# An antibody Fv against an XRE-family helix-turn-helix domain

The target was the XRE-family HTH domain of a DNA-binding transcriptional regulator from Bacillota: MRDWLKEIRRQRGYTQEKVAELSNIQRAYYTMIESGNRNPSVSAAKAIGSALGFDWTIFFENKRNETKQNTTSAS

The starting Fv, numbered sequentially along its heavy (H:) and light (L:) chains, was: VH: EVKLVESGGGLVQPGGSLRLACATSGFNFNDYFMSWVRQPPGKALEWLGFIIYHNGETTTEYSASVKGRFTISRDNSQSSLYLQMNTLRAEDSATYYCARGSRDDPLVFPYWGQGTLVTVSA VL: DIVMTQSPSSLAVSAGEKVTMNCKSSQSLLISSYNRNYLAWYQQKPGQSPKLLIYWASTRYSGVPDRFTGSGSGTDFALTISSVQAEDLAVYYCKQNYYGITFGGGTKLEIK

The two are predicted to dock like this:
């Protein structure tokens, strides 16, 4: 579950359908992205970030960190 | 040891072009976001853009100030980052840094090169 | 664009004194479900490249002395140096990466 994405969407007053429309992606795809059941492509992430006004790279900060075990994450 | 080394700076006339390079070592180049950041003499830092390699695809993003004039590229086989600067203006005069993103947040920069100076003057 | 405003633009203190410098954003940098602010602090000593001090408003980067403390949330942030040392002479920049990437204008710290 991407609670952070749901929070940003709700702050804008948008439905999942409205975000999907603004992002030019299928509503089911957006719903799966928000629920955490699917990772967005970079193209989809950029479109969603633009539609909702946040940096799309947030989609990748946890997933990249989870797949890479580095003792100096910020370093 | 993580190392970033910029090169290719110099004096260029307005309207000219210049290509900067950033040679990297000490980390898996393909796993990290790479950014270019500049700093005019005596002024604040300005982010210019980044490049990412993800699932076989390369994606770039640019600040509005350089979009359309600057192009970021990478050579994964040489672990190198490039900045092609076209249609240069006096306001592009700055020290140019390459910076590596972090694993926690790809737009937080724990590693920077030493910078390379670009001077645009008639 | 999210505008980052730093204050003061410069200050001078004696070694051993406590300093606080401020950074204000034109909109919130907080994602409350993460309890995370997309705000970082960088130090740039004369003639050197920037160095990361603090990210996510209050997370100290590895190897940064604990006299450096980041605080604040939402739109108002501060960097505090609890006992300033001579090597802390630098310009300090805040940077947001909530939407786009913008740096503040910097705070120049001088040691008397």
């Amino acid at each position: 579950m991407r609670d952070w994405l749901k929070e940003i969407r709700r702050q804008r007053g948008y439905t999942q359908e409205k975000v999907a429309e603004l992002s030019n992606i299928q509503r089911a795809y957006y719903t799966m992205i928000e629920s955490g059941n699917r990772n967005p492509s970079v193209s989809a992430a950029k479109a969603i970030g633009s539609a909702l006004g946040f940096d799309w790279t947030i989609f990748f900060e946890n997933k990249r960190n989870e797949t890479k075990q580095n003792t100096t994450s910020a370093s | 040891e993580v190392k970033l080394v910029e090169s290719g700076g110099g004096l260029v006339q307005p309207g000219g072009s210049l290509r900067l390079a950033c040679a990297t070592s000490g980390f898996n180049f393909n796993d990290y976001f790479m950014s270019w950041v500049r700093q005019p003499p005596g002024k604040a830092l300005e982010w210019l853009g980044f490049i990412i390699y993800h699932n076989g695809e390369t994606t770039t993003e640019y600040s509005a100030s350089v979009k359309g004039r600057f192009t970021i590229s990478r050579d994964n086989s040489q672990s190198s980052l490039y900045l092609q600067m076209n249609t240069l203006r006096a306001e592009d005069s700055a020290t140019y840094y390459c910076a590596r993103g972090s694993r926690d947040d790809p737009l937080v920069f724990p590693y920077w090169g030493q910078g390379t100076l670009v001077t645009v003057s008639a | 664009d999210i505008v980052m405003t730093q204050s003061p633009s410069s200050l001078a203190v004696s070694a051993g004194e406590k300093v606080t410098m401020n950074c204000k954003s034109s909109q919130s940098l907080l994602i409350s479900s993460y309890n995370r602010n997309y705000l970082a602090w960088y130090q740039q000593k004369p003639g050197q490249s920037p160095k990361l001090l603090i990210y996510w408003a209050s997370t100290r980067y590895s190897g940064v002395p604990d006299r450096f403390t980041g605080s604040g949330s939402g739109t108002d942030f501060a960097l505090t140096i609890s006992s300033v040392q001579a090597e802390d002479l630098a310009v300090y920049y805040c940077k947001q990466n909530y939407y786009g990437i913008t740096f503040g204008g910097g705070t120049k710290l001088e040691i008397k």

All structures and binding changes described here were predicted by computer, and none was measured in the lab.

## The light-chain loops and the helix at Trp4

Round 1 combined L:I31L, L:S32P and L:Y98L. L:Ile31 had rested on the target's Trp4 and Ile8, L:Ser32 had hydrogen-bonded to Glu7 through backbone and side chain, and L:Tyr98 had shared a backbone hydrogen bond with Asp55. The predicted effect was negative, and no reliable pose emerged. Proline lacks both a hydroxyl and a backbone NH, so it may have undone the hold on Glu7.

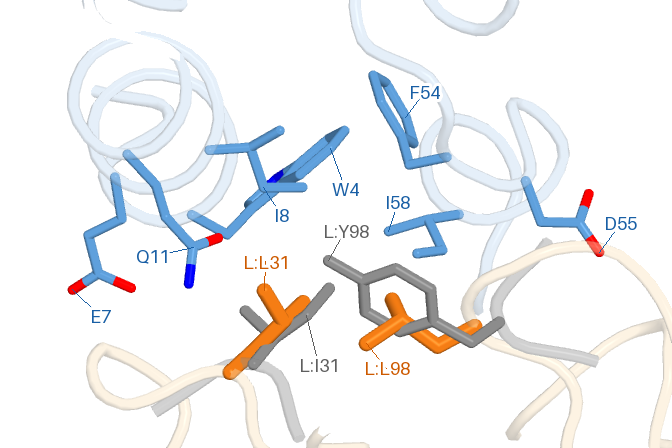
L:Y98L and L:I31L near Trp4, Ile8 and Asp55, with old side chains gray, new ones orange and target residues blue. Throughout, dashed lines are the polar contacts of just the one model drawn; the text follows the consensus of the predictions, so the two can differ.

Round 2 paired H:D104E with L:Y34L. H:Asp104 had only grazed the target's Glu61, while L:Tyr34 had packed against Trp4 and hydrogen-bonded to it. The swaps were predicted to boost binding greatly, and both entered the incumbent, the best design so far. L:Leu34 kept the packing without the hydrogen bond, and H:Glu104 brushed Glu61 and Asn62. A nonpolar neighbor apparently sufficed for Trp4, but these contacts did not explain so large a gain.

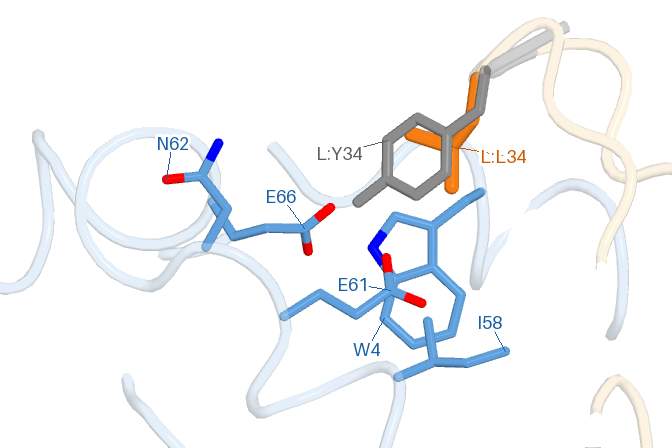
L:Y34L beside the target's Trp4, Ile58 and Glu61.

Round 3 brought L:I31L, L:Y98L and L:Y99S. L:Ile31 had touched Trp4 and Ile8; L:Tyr98 had lain against Phe54 and bonded to Asp55, and L:Tyr99 had covered Gly53 and Phe54. The predicted effect was strongly negative. L:Leu31 retained only Ile8, while L:Leu98 and L:Ser99 merely skimmed Asp55. Despite new heavy-chain packing on Phe60, loosening both light-chain loops together was probably too costly.

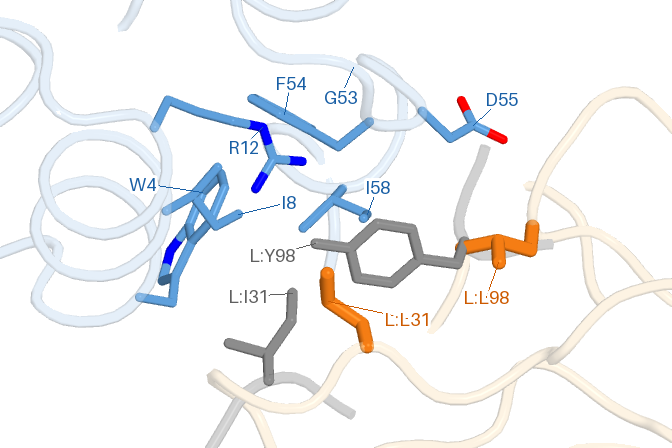
L:Y98L and L:I31L with the target's Trp4, Ile8, Phe54 and Asp55.

In round 4 the swaps were H:F50L, H:P106V and L:I31T. H:Phe50 had sat against Trp56 and Thr57, H:Pro106 had lightly touched Thr57 and Glu61, and L:Ile31 had met Trp4 and Ile8. The set was predicted to diminish binding sharply. The complex could not be placed with confidence, but the smaller, polar threonine may have suited that hydrophobic patch poorly, and losing proline may have relaxed CDR-H3.

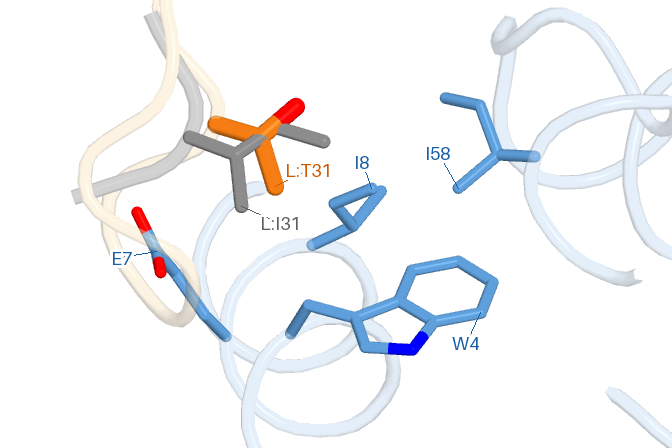
L:I31T laid onto the incumbent's pose, near Trp4 and Ile8.

Round 5 joined L:I31N to L:S33Y. Beside L:Ile31 and its hydrophobic patch, L:Ser33 had touched Asp3 and hydrogen-bonded to Glu7 and the backbone of Trp4. Again the predicted effect was strongly negative, with no dependable pose. A small hydroxyl can satisfy exposed backbone at the start of a helix, a job for which tyrosine was probably too long; asparagine also brought polarity to a nonpolar surface.

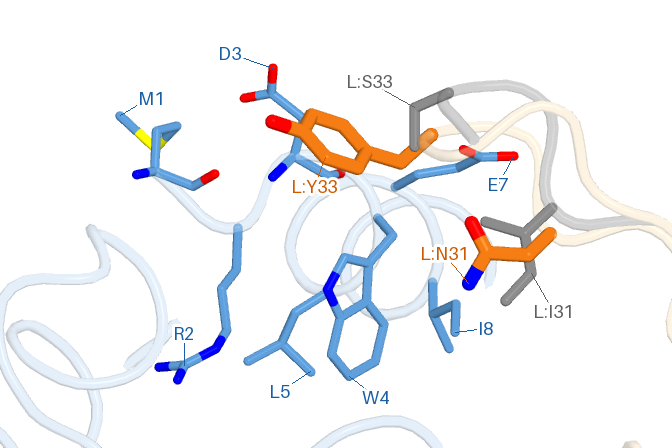
L:S33Y and L:I31N laid onto the incumbent's pose, near Asp3, Trp4, Glu7 and Ile8.

## The surface around Phe54 and Lys46

Round 6 tested H:I52F with L:Y99S. H:Ile52 had scarcely reached Trp56, whereas L:Tyr99 had packed on Gly53 and Phe54. Predicted binding was essentially unchanged, and the incumbent stayed. H:Phe52 settled against Trp56 and Phe60, while L:Ser99 kept only glancing contacts. Aromatic packing gained on one side may have offset that lost on the other.

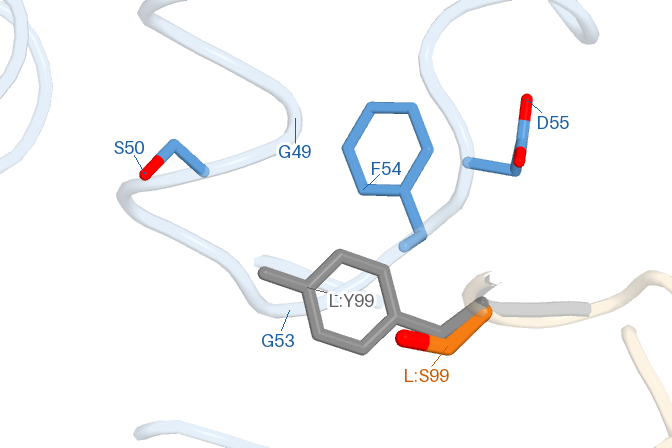
L:Y99S beside the target's Gly53, Phe54 and Asp55.

Round 7 introduced H:T59H and L:Y98D. H:Thr59 had nestled against Val42 and Lys46, and L:Tyr98 had engaged Phe54 and Asp55. A large negative effect was predicted, and the pose was left uncertain. Aspartate would have set a negative charge near Asp55 while removing a ring from Phe54, and histidine may have crowded the threonine's site.

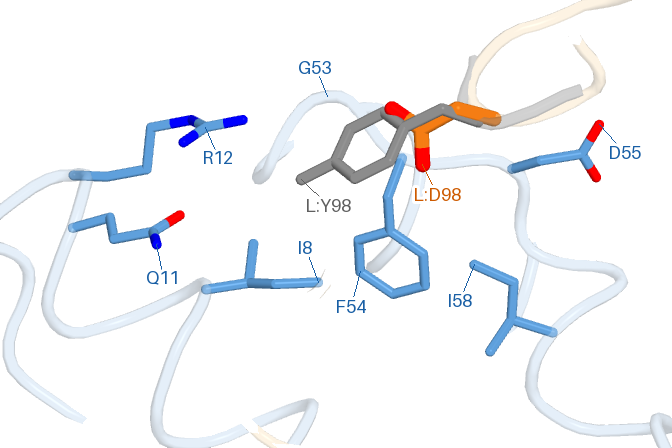
L:Y98D laid onto the incumbent's pose, near Phe54 and Asp55.

Round 8 comprised L:S32L, L:Y98G and L:Y99L, replacing a serine bonded to Glu7 and both tyrosines over Phe54. These swaps were predicted to diminish binding greatly. L:Leu32 preserved only the backbone bond to Glu7, L:Gly98 lost Phe54 and the bond to Asp55, and L:Leu99 held Phe54 but not Gly53. As in round 3, the result suggested that even a backbone bond could depend on the side chain that positioned the loop.

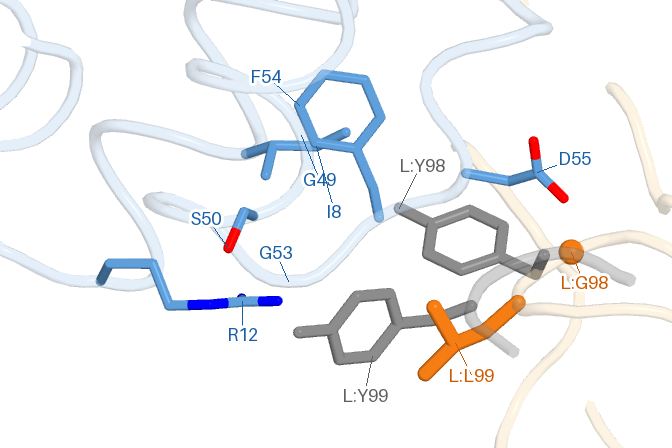
L:Y99L and L:Y98G with the target's Gly53, Phe54 and Asp55.

Round 9 combined H:F50L, L:Y38N and L:Y99E. H:Phe50 had contacted Trp56 and Thr57, L:Tyr38 had packed on Ile58 and Glu61 and hydrogen-bonded to the latter, and L:Tyr99 had covered Gly53 and Phe54. The predicted effect was negative. The Fv adopted a different pose, in which L:Glu99 formed a salt bridge with Lys46 but H:Leu50 and L:Asn38 found no stable partner. The ion pair seemingly could not repay the lost aromatic packing.

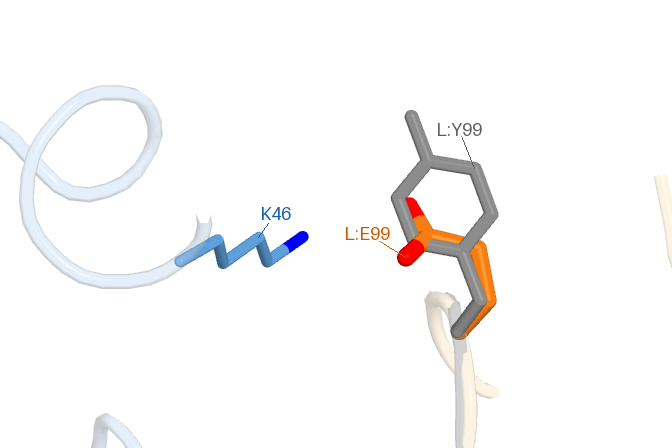
L:Y99E and the target's Lys46, with the old binder laid onto the new pose.

## The stretch from Trp56 to Glu61

Round 10 made the swaps H:F33N, L:S32G and L:Y38F. H:Phe33 had leaned on Thr57, and the hydroxyls of L:Ser32 and L:Tyr38 had bonded to Glu7 and Glu61, respectively. Together they were predicted to diminish binding. In a shifted pose, H:Asn33 had no lasting contact, L:Gly32 kept just its backbone bond, and L:Phe38 retained only Ile58. H:Asp105 also came near the like-charged Asp55. Taking hydrogen-bond donors from two carboxylates likely contributed.

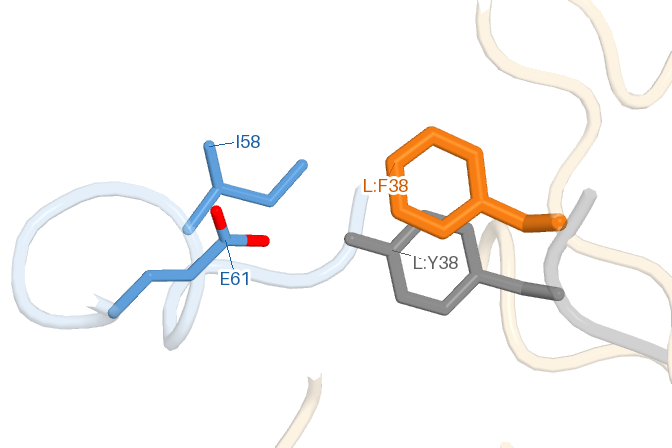
L:Y38F beside the target's Ile58 and Glu61.

Round 11 paired H:F50W with L:R36K. H:Phe50 had packed on Trp56 and Thr57, and L:Arg36 had formed a salt bridge with the target's Glu61. Here the predicted effect was negative. L:Lys36 maintained the bridge, but H:Trp50 touched only Trp56, and the binder's own H:Glu61 lost its hydrogen bond and packing with Trp56. The larger indole may have displaced that framework contact.

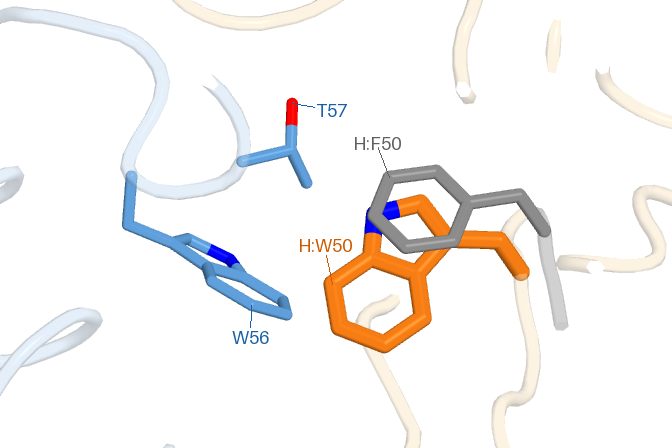
H:F50W with the target's Trp56 and Thr57.

Round 12 put phenylalanine at two sites through H:L107F and L:S33F. H:Leu107 had rested on Thr57, and L:Ser33 had bonded to Trp4 and Glu7. The pair was predicted to diminish binding severely, and no trustworthy pose was found. Phenylalanine could not supply the serine's side-chain hydrogen bonds, and either ring may have been too bulky.

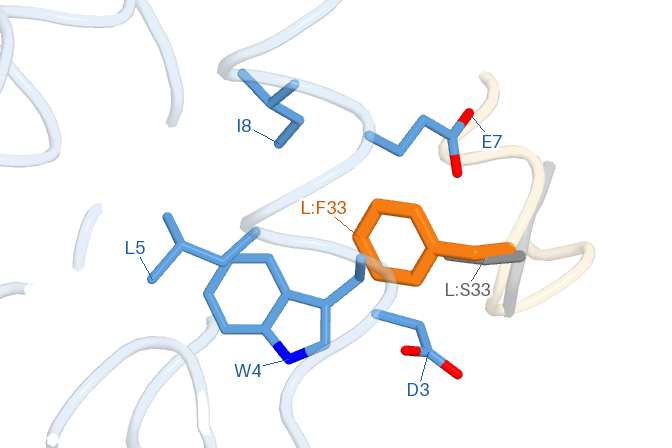
L:S33F laid onto the incumbent's pose, near Asp3, Trp4 and Glu7.

## CDR-H3 and the tip of CDR-L1

Round 13 grouped H:R103L, H:E104L and L:S32P. H:Arg103 had shared a backbone hydrogen bond with Asn62, H:Glu104 had brushed Glu61 and Asn62, and L:Ser32 had bonded to Glu7. The effect on predicted binding was negative. H:Leu103 kept its backbone bond and added packing on Arg64, while H:Leu104 stayed peripheral. L:Pro32 touched Glu7 without hydrogen bonding, a plausible source of the loss.

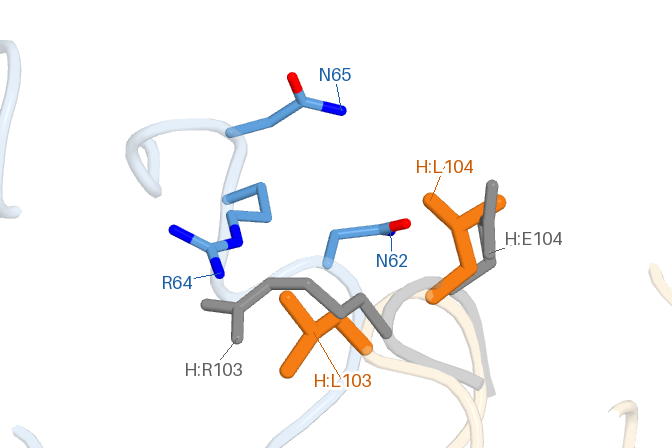
H:R103L and H:E104L near the target's Asn62, Arg64 and Asn65.

Round 14 involved L:S33L, L:L34D and L:G100L. L:Ser33 had engaged Asp3, Trp4 and Glu7, L:Leu34 had packed on Trp4, and L:Gly100 had grazed Asp55. The predicted effect was strongly negative, leaving no credible pose. Leucine removed the serine hydroxyl, and aspartate would have placed a charge against Trp4 on an already acidic helix; either could have been responsible.

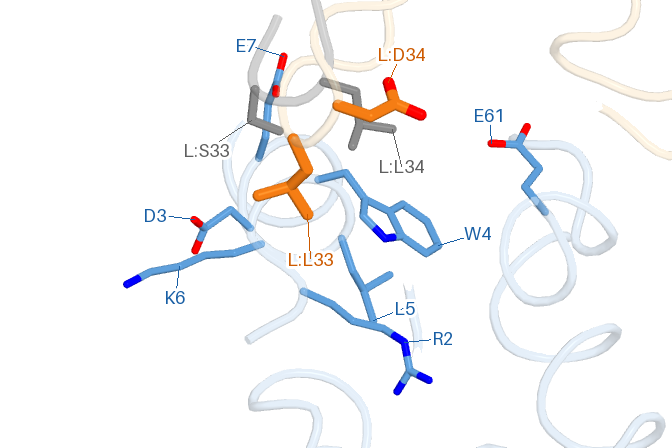
L:S33L and L:L34D laid onto the incumbent's pose, near Asp3, Trp4 and Glu7.

Round 15 brought together H:F50L, H:D105L and L:R36I. H:Phe50 had lain against Trp56 and Thr57, while the target's Glu61 had faced both the like charge of H:Asp105 and a salt bridge from L:Arg36. The swaps were predicted to boost binding greatly, and all three passed into the incumbent. The pose shifted: H:Leu105 packed on Glu61, H:Glu104 on Asn62 and H:Pro106 on Thr57. H:Leu50 kept Trp56, but L:Ile36 had no regular partner, and H:Glu61 lost its contact with Lys46.

Relief of charge repulsion probably let CDR-H3 settle closer and made the arginine dispensable, although no swap was tested alone. H:F50L had also appeared in the setbacks of rounds 4 and 9, so it may simply have been tolerated.

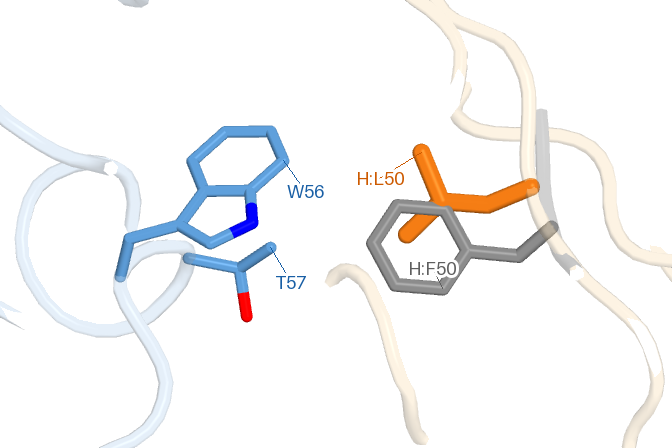
H:F50L with the target's Trp56 and Thr57.

Round 16 combined L:S33Y and L:G100K. L:Ser33 had still held Glu7 and the Trp4 backbone, and L:Gly100 had lain just within reach of Asp55. A strongly negative effect was predicted. L:Tyr33 bonded to Asp3 and packed on Asp3 and Trp4, but of the serine's hydrogen bonds only the backbone one to Glu7 survived. L:Ile31 lost Ile8, L:Ser32 lost its backbone bond to Glu7, and L:Lys100 engaged nothing consistently. The ring probably pushed CDR-L1 out of place.

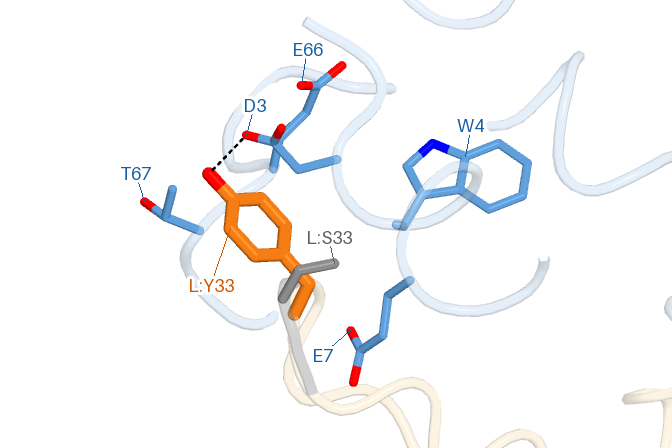
L:S33Y near the target's Asp3, Trp4 and Glu7.

## The whole interface

The best design came from round 15 and carried H:F50L, H:D104E, H:D105L, L:Y34L and L:R36I. Its interface was modelled with confidence, and it was predicted to bind far better than the starting Fv.

Its sequence was: VH: EVKLVESGGGLVQPGGSLRLACATSGFNFNDYFMSWVRQPPGKALEWLGLIIYHNGETTTEYSASVKGRFTISRDNSQSSLYLQMNTLRAEDSATYYCARGSRELPLVFPYWGQGTLVTVSA VL: DIVMTQSPSSLAVSAGEKVTMNCKSSQSLLISSLNINYLAWYQQKPGQSPKLLIYWASTRYSGVPDRFTGSGSGTDFALTISSVQAEDLAVYYCKQNYYGITFGGGTKLEIK

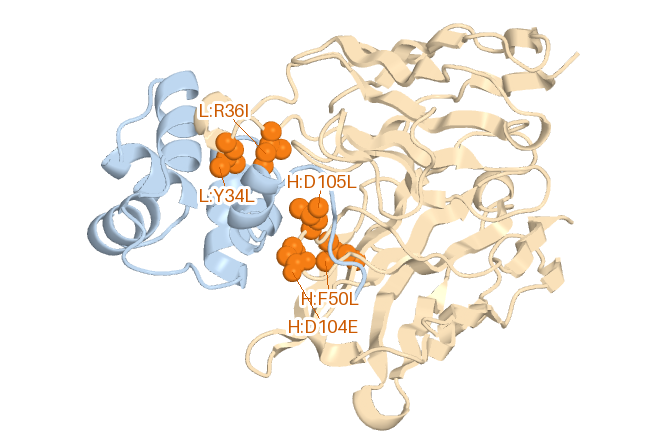
The final complex, with the target pale blue, the binder pale orange and side chains that differ from the start as orange spheres.

On the target's first helix, the predictions favored nonpolar side chains, L:Ile31 against Trp4 and Ile8 and L:Leu34 against Trp4, with small hydrogen-bonding serines at L:32 and L:33 facing Glu7. Around Phe54 and Asp55 they favored L:Tyr98, while the ring of L:Tyr99 appeared more negotiable.

Trp56 and Thr57 were best served by the hydrophobic H:Phe33, H:Leu50, H:Pro106 and H:Leu107, with H:Glu61 hydrogen-bonded to Trp56 and the compact H:Thr59 against Val42 and Lys46. At the target's Glu61, the preferred arrangement was a hydroxyl from L:Tyr38 and neutral packing from H:Leu105, with no salt bridge required.

Although the swaps always came in groups, the predictions weighed against bulk at L:33, proline at L:32, tryptophan at H:50, loss of the ring at L:98, and acidic side chains pressed close to the target's own carboxylates.